A minibinder against a bacterial acyl-CoA thioesterase

The starting design was an 81-residue minibinder that met its target, a bacterial acyl-CoA thioesterase, with two helices and a strand.

Target sequence: MKTFQNVATFRVRYADTDRMGFLYNGNYLTLFEIGRTELMRTHDMNYRKMEDEGFMLPLTQAYAKYNHPAYYDDVLEIQAALEYTGGALLRFNYNILKDNTIITNGFTEHIFMNSKSRKPMKPPKFFLDIINENN

Starting binder: DEELREWAREIIAEVEEVLARDGEAFIESFVPVLQKIQSFLIRVGRRDNGIHIRAPNEDTIPESKAYLREQLDALRAWLAE

A model of the two together, with the target as the first chain:
Amino acid sequence: MKTFQNVATFRVRYADTDRMGFLYNGNYLTLFEIGRTELMRTHDMNYRKMEDEGFMLPLTQAYAKYNHPAYYDDVLEIQAALEYTGGALLRFNYNILKDNTIITNGFTEHIFMNSKSRKPMKPPKFFLDIINENN
Amino acid sequence: DEELREWAREIIAEVEEVLARDGEAFIESFVPVLQKIQSFLIRVGRRDNGIHIRAPNEDTIPESKAYLREQLDALRAWLAE
């Protein structure tokens, strides 16, 4: 069974930190987005391809657990893994690491939706072909 | 400490502005602002170490606003101490 995952790196910049010098906690969803976007690109499922076929992939829910802070100039590893079990829902699971320690983990859930009608629908054929290719 | 309180006041103002929005403007603004206030509450010990966000839709805006007001009330209570 093919596993769909990706690892990206991110260096914390001054603009990413809050007034107290911590990586702003709101940016963790942005880091999740970086991870899933790269995952999708690496496996030929990128958002541009979705948009070209008339699909949207809006967020339905998100979860993040903040175990340890991150600071300016930290280098973080963003691990993302795709989870698809059928239907219109798509889930991504994440770990963010600093020095091999998980500092944040979580997930996002998304729904395949027609861009014009704004109604849920099954994933595009190219996505299903990729998911099923090595099964 | 006083810098944290100024930061809290800025978050309160941002949350209040989002609560005044309607329709798509509210929907688009909800997740970022909720994450911001929840993250602050975690940092000051008023919320468990995680966030769980459900994105609003046209039918769930009132529920989402009510939840956001709960977070706002918690932050105001912290600030009053």

Binder helix 1 lay against the target loop carrying Asp18, Arg19 and Met20, while helix 2 reached Met20, Phe22, Tyr24 and the helix beginning at Asn25. The binder's strand and flanking loops formed backbone hydrogen bonds along target Thr60 to Tyr66. None of these binders was made or assayed, and all structures and binding effects are predictions. Each step mutated the template, meaning the best design so far, and was compared with it.

Step 1. p.Glu10Gly was predicted to be neutral. Glycine removed the salt bridge from helix 1 to target Arg19, suggesting that this charge pair contributed little. The starting design remained the template.

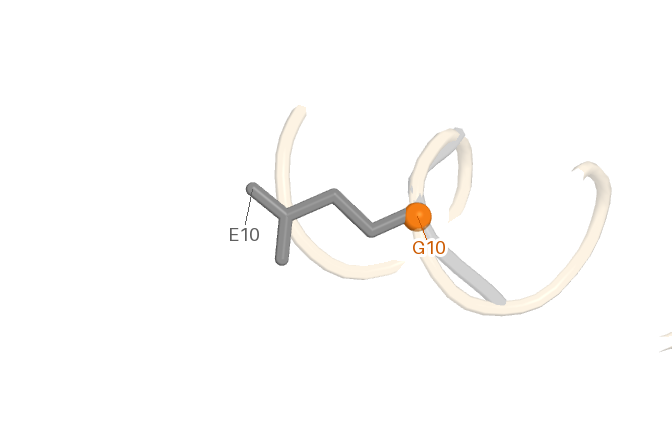
p.Glu10Gly, with the old binder laid onto the new pose and no target residue near enough to draw; close-ups show old side chains gray, new ones orange and target residues blue. The close-ups each come from a single predicted structure, whose polar contacts are dashed; the text counts only contacts that most of the models share.

Step 2. With p.His52Tyr, predicted binding stayed about level. Like histidine, tyrosine at this strand position hydrogen-bonded to target Gln61 and rested on Tyr63, and it also packed against Gln61. Either polar ring seemed to serve, and histidine was retained.

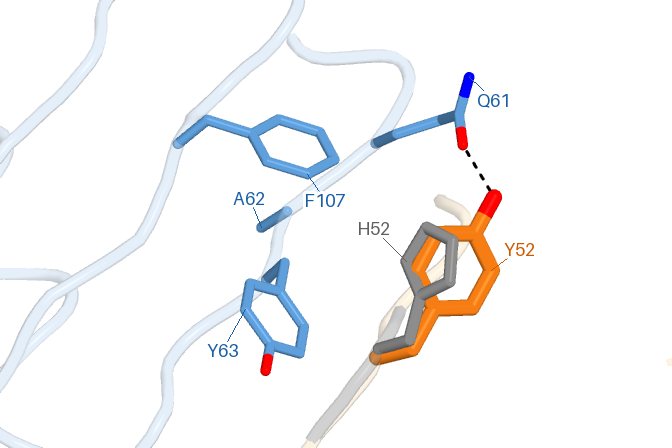
p.His52Tyr with target Gln61, Ala62, Tyr63 and Phe107.

Step 3. p.Glu3Gly left the modelled interface no better or worse and was set aside. The glutamate, near the start of helix 1, had only grazed target Arg19, so glycine had little contact to lose.

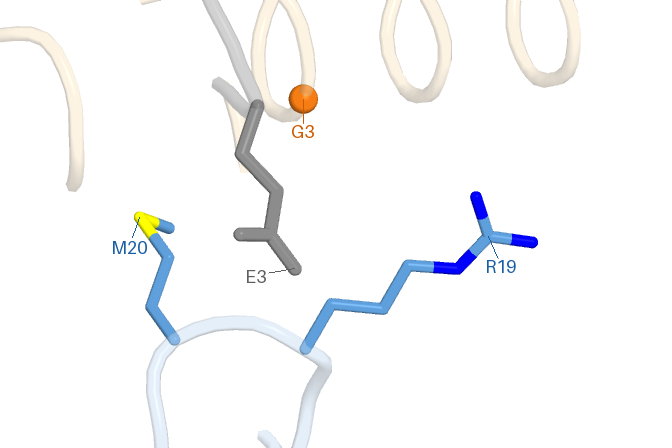
p.Glu3Gly with target Arg19 and Met20.

Step 4. p.Leu4Arg was predicted to have no appreciable effect and was not kept. Helix 1 lost the leucine's hydrophobic contact with target Met20. Elsewhere, binder Glu24 gained a salt bridge to target Arg118, while binder Lys36 stopped packing against Tyr24.

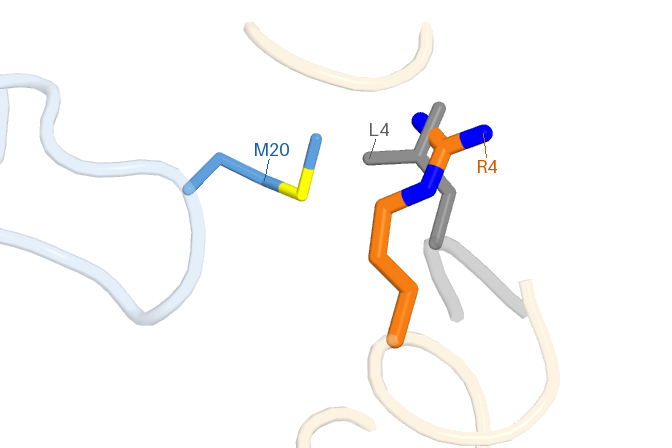
p.Leu4Arg with target Met20.

Step 5. The pair p.Ser39Asp/p.Arg54Gln was predicted to be neutral. In helix 2, aspartate sat against target Asn25 as serine had. On the strand, glutamine hydrogen-bonded to target Gln61, which arginine had merely brushed. Neither mutation was carried forward.

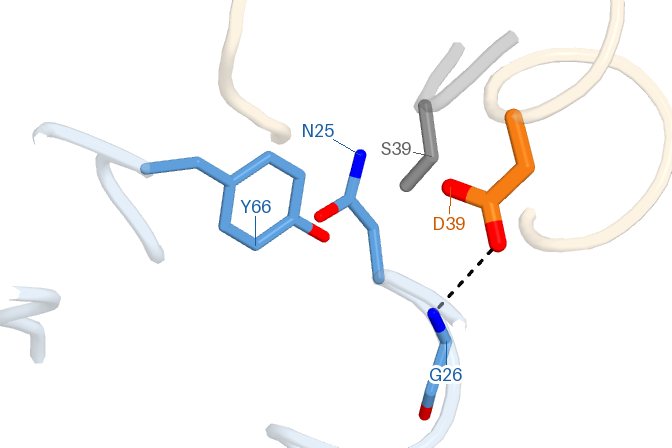
p.Ser39Asp with target Asn25, Gly26 and Tyr66.

Step 6. p.Arg54Trp made little difference to predicted binding and was dropped. Despite its large ring, tryptophan only skimmed target Thr60 and Gln61, as arginine did. Neighbouring binder Ile53 gained packing against target Leu29 and Ala62, while binder Ala55 lost its packing against Thr60.

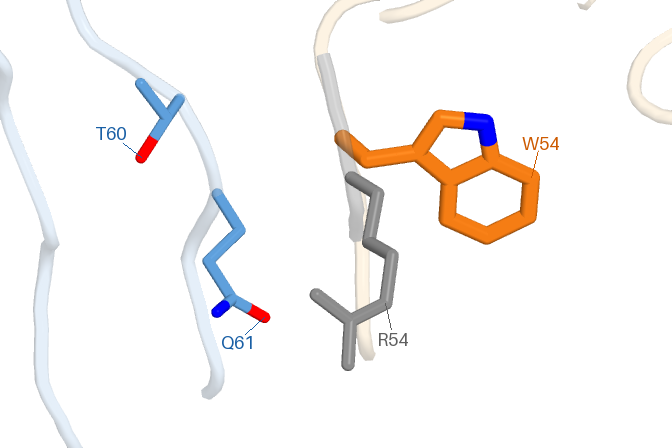
p.Arg54Trp with target Thr60 and Gln61.

Step 7. Together, p.Leu4Ile/p.Arg43Asn were predicted to be neutral, and the template stood. Isoleucine preserved the contact with target Met20. In helix 2, asparagine also touched Met20, but gave up arginine's salt bridge to Asp18 and packing on Phe22 while hydrogen-bonding to Asn25. New hydrogen bonds, including those from binder Lys36 and Ser39, may have compensated.

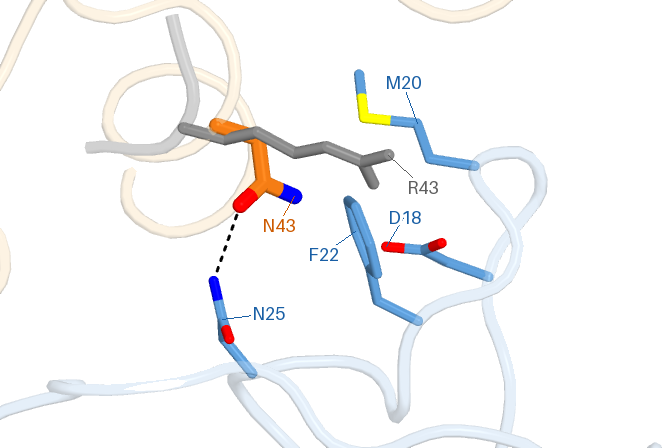
p.Arg43Asn with target Asp18, Met20, Phe22 and Asn25.

Step 8. For p.Arg54His, the prediction was essentially unchanged binding. The histidine ring settled against target Gln61 more fully than arginine had, but this did not earn it a place in the template.

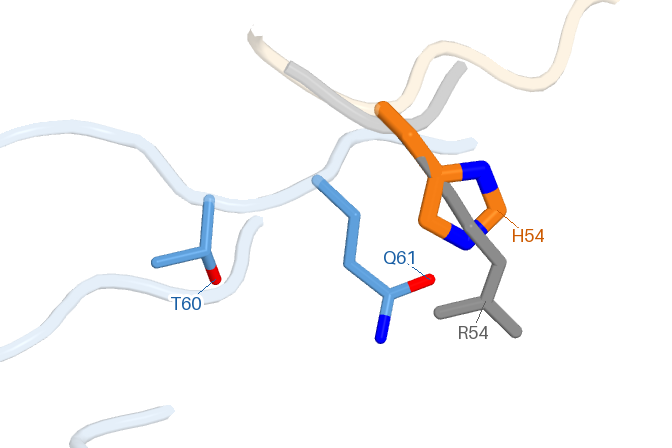
p.Arg54His with target Thr60 and Gln61.

Step 9. p.Arg54Tyr was also predicted to be neutral and was left out. Tyrosine likewise leaned on target Gln61. With such different side chains tolerated, this strand position appeared peripheral to the interface.

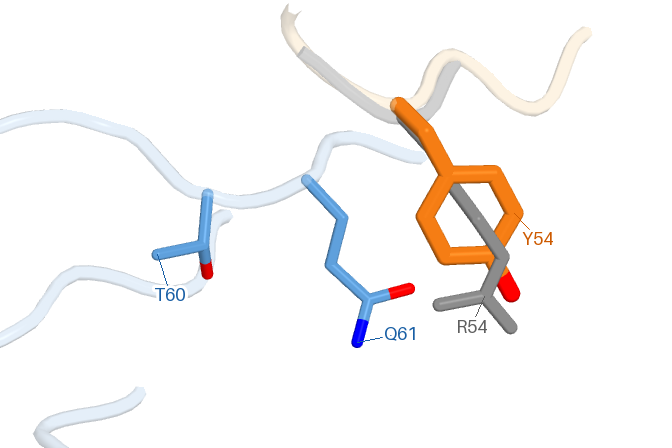
p.Arg54Tyr with target Thr60 and Gln61.

Step 10. The modelled interface held level with p.Glu10Tyr, which was not adopted. Tyrosine found no lasting target contact to replace the salt bridge to Arg19, again suggesting that the bridge was dispensable.

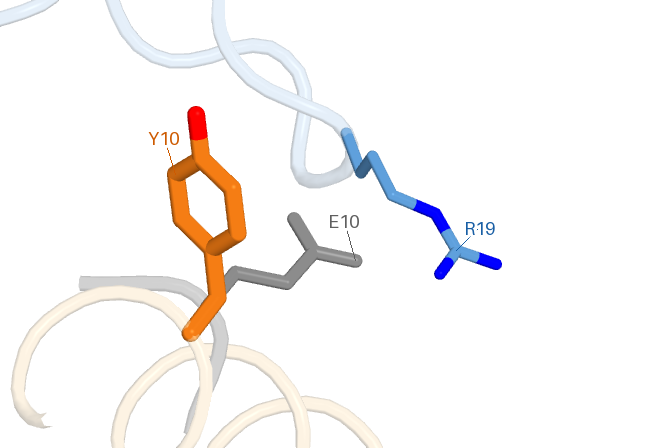
p.Glu10Tyr with target Arg19.

Step 11. p.Gln35Arg/p.Ile51Val was predicted to diminish binding and was discarded. In helix 2, arginine kept glutamine's packing against target Gly26 and Leu29 and added a hydrogen bond to the Gly26 backbone. On the strand, the shorter valine retained the backbone bond to target Ala64 and contact with Tyr66, but no longer packed against Ala64. Either that lost packing or a charge beside hydrophobic Leu29 could have been responsible.

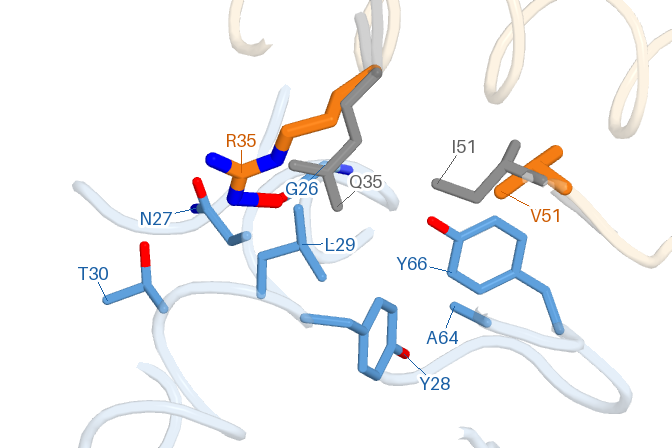
p.Gln35Arg/p.Ile51Val with target Gly26, Asn27, Tyr28, Leu29, Thr30, Ala64 and Tyr66.

Step 12. p.Glu3Leu was predicted to be neutral and was passed over. Leucine just reached target Arg19 and Met20, probably too lightly to bury much hydrophobic surface.

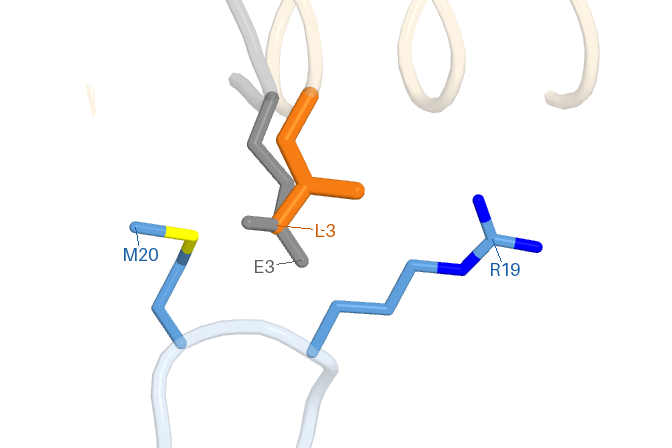
p.Glu3Leu with target Arg19 and Met20.

Step 13. Predicted binding hardly moved with p.Glu10His/p.Lys36Gln. Histidine lost the salt bridge to target Arg19, and glutamine in helix 2 lost lysine's packing against Tyr24. Neither contact seemed essential, and the template was unchanged.

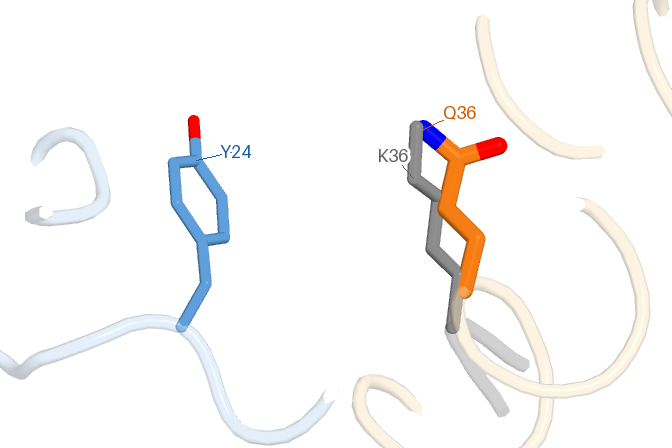
p.Lys36Gln with target Tyr24.

Step 14. p.Gln35Val was predicted to boost binding and became the template. Glutamine had pressed against target Gly26 and Leu29, whereas valine only lightly touched these, Tyr24 and Asn25. Adjacent binder Lys36 exchanged its packing against Tyr24 for a backbone hydrogen bond. A compact nonpolar side chain may have let helix 2 seat better, though the contacts alone did not establish this.

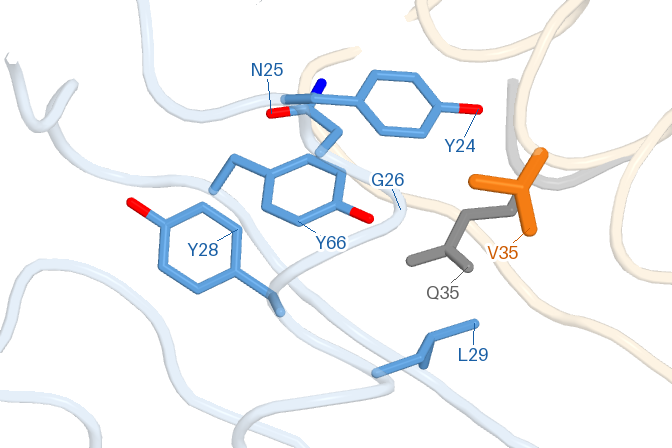
p.Gln35Val with target Tyr24, Asn25, Gly26, Tyr28, Leu29 and Tyr66.

Step 15. The modelled interface deteriorated with p.Arg43Pro, so arginine stayed. Proline touched target Met20 but lost Asp18 and Phe22. Since the asparagine variant had lost both without a predicted cost, a likely cause was strain in helix 2, where proline cannot donate a backbone hydrogen bond.

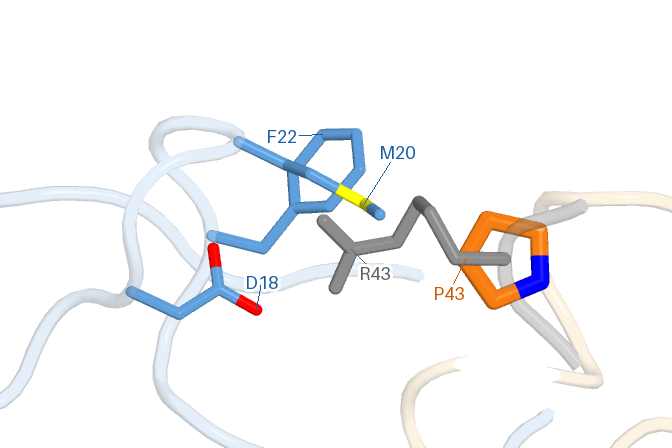
p.Arg43Pro with target Asp18, Met20 and Phe22.

Step 16. p.Ile51Phe was predicted to be deleterious and was rejected. The ring kept isoleucine's contacts with target Ala64 and Tyr66 and extended to Leu29, Ala62 and Tyr63. However, binder Trp7 lost its packing against Met20, and Lys36 lost its hydrogen bond to Tyr24. The added bulk may have nudged the helices out of place.

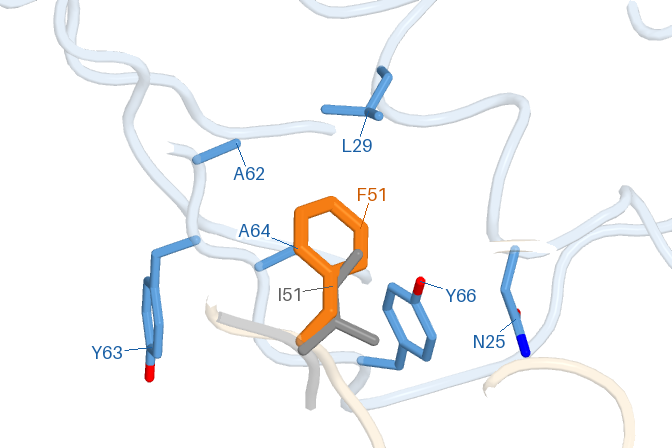
p.Ile51Phe with target Asn25, Leu29, Ala62, Tyr63, Ala64 and Tyr66.

Step 17. p.Arg43Tyr/p.Ala55Val was predicted to boost binding greatly, and both mutations joined Val35 in the template. Tyrosine gave up the salt bridge to target Asp18 but lay against Met20 and Phe22, a hydrophobic patch suited to an aromatic ring. In the loop after the strand, valine kept alanine's backbone bond and packing with target Thr60 and also reached Leu59. Binder Ser39 and Asn49 gained hydrogen bonds to target Asn25 and the Tyr66 backbone, respectively. Better hydrophobic burial plausibly helped, but neither mutation was tried alone.

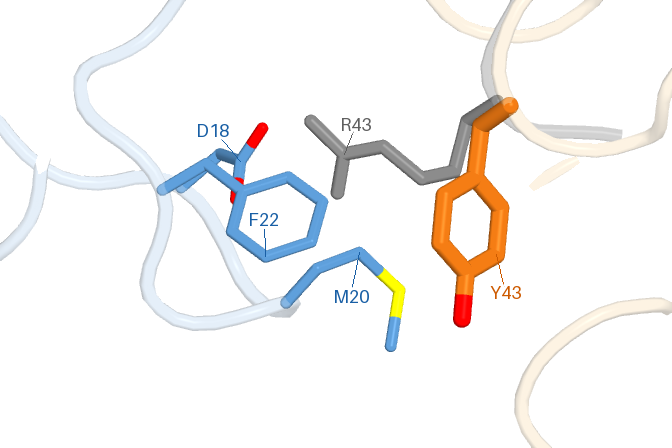
p.Arg43Tyr with target Asp18, Met20 and Phe22.

Step 18. With p.Tyr43Lys/p.Gly50His, the modelled interface deteriorated, and the template was retained. Lysine restored a salt bridge to target Asp18 and still touched Met20, but lost Phe22. On the strand, histidine packed against target Tyr63 and Lys65, which glycine had only grazed. The hydrogen bonds just gained by binder Ser39 and Asn49 disappeared. Loss of the ring, crowding at position 50, or both could explain the decline.

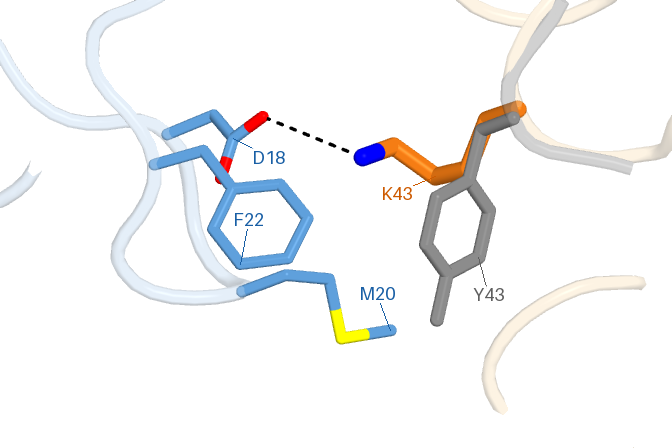
p.Tyr43Lys with target Asp18, Met20 and Phe22.

Step 19. p.Leu4Gln/p.Ile51Val was predicted to be deleterious and was not kept. Glutamine lost leucine's already faint contact with target Met20, while valine matched isoleucine's contacts with Ala64 and Tyr66. Nearby, binder Asn49 lost a hydrogen bond to target Asn67, and Ile53 lost its packing against Ala62. Position 4 had tolerated other changes and both valine-51 variants fared worse, which implicated the valine without isolating it.

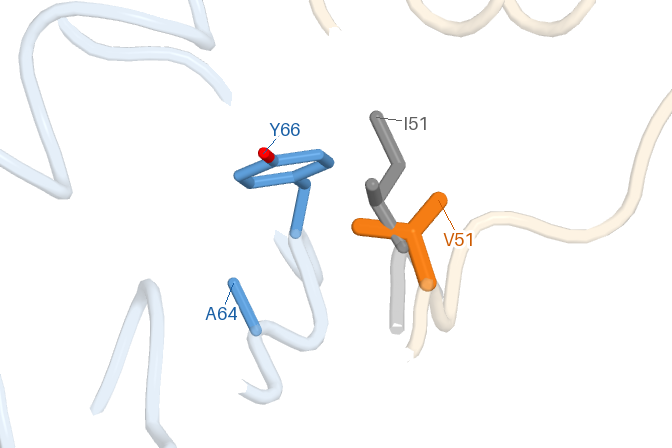
p.Ile51Val with target Ala64 and Tyr66.

The best design overall came from step 17 and carried p.Gln35Val/p.Arg43Tyr/p.Ala55Val. It was predicted to bind far better than the starting design, with a confidently modelled interface.

Final binder: DEELREWAREIIAEVEEVLARDGEAFIESFVPVLVKIQSFLIYVGRRDNGIHIRVPNEDTIPESKAYLREQLDALRAWLAE

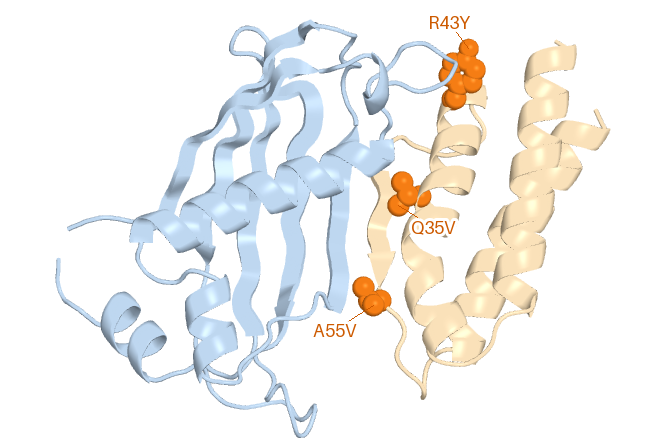
The final complex, with the target pale blue, the binder pale orange and side chains that differ from the start as orange spheres.

The predictions favored a binder that paired with the target's strand and covered the hydrophobic patches nearby. Binder Asn49, Ile51, Ile53 and Val55 supplied backbone hydrogen bonds to target Tyr66, Ala64, Ala62 and Thr60. Isoleucine was the preferred size at 51, and either histidine or tyrosine served at 52. In helix 2, the models favored a small nonpolar residue at 35 and, as a pair with valine at 55 beside target Leu59, an aromatic ring at 43 over Met20 and Phe22. Binder Trp7 also covered Met20, and Ser39 hydrogen-bonded to Asn25, although neither was varied alone.

Binder positions 3, 4, 10 and 54 appeared permissive, and salt bridges to target Asp18 and Arg19 seemed to add little. The predictions argued against proline at 43, phenylalanine at 51 and, less certainly, valine at 51. Arginine at 35, lysine at 43 and histidine at 50 were disfavored only in combinations.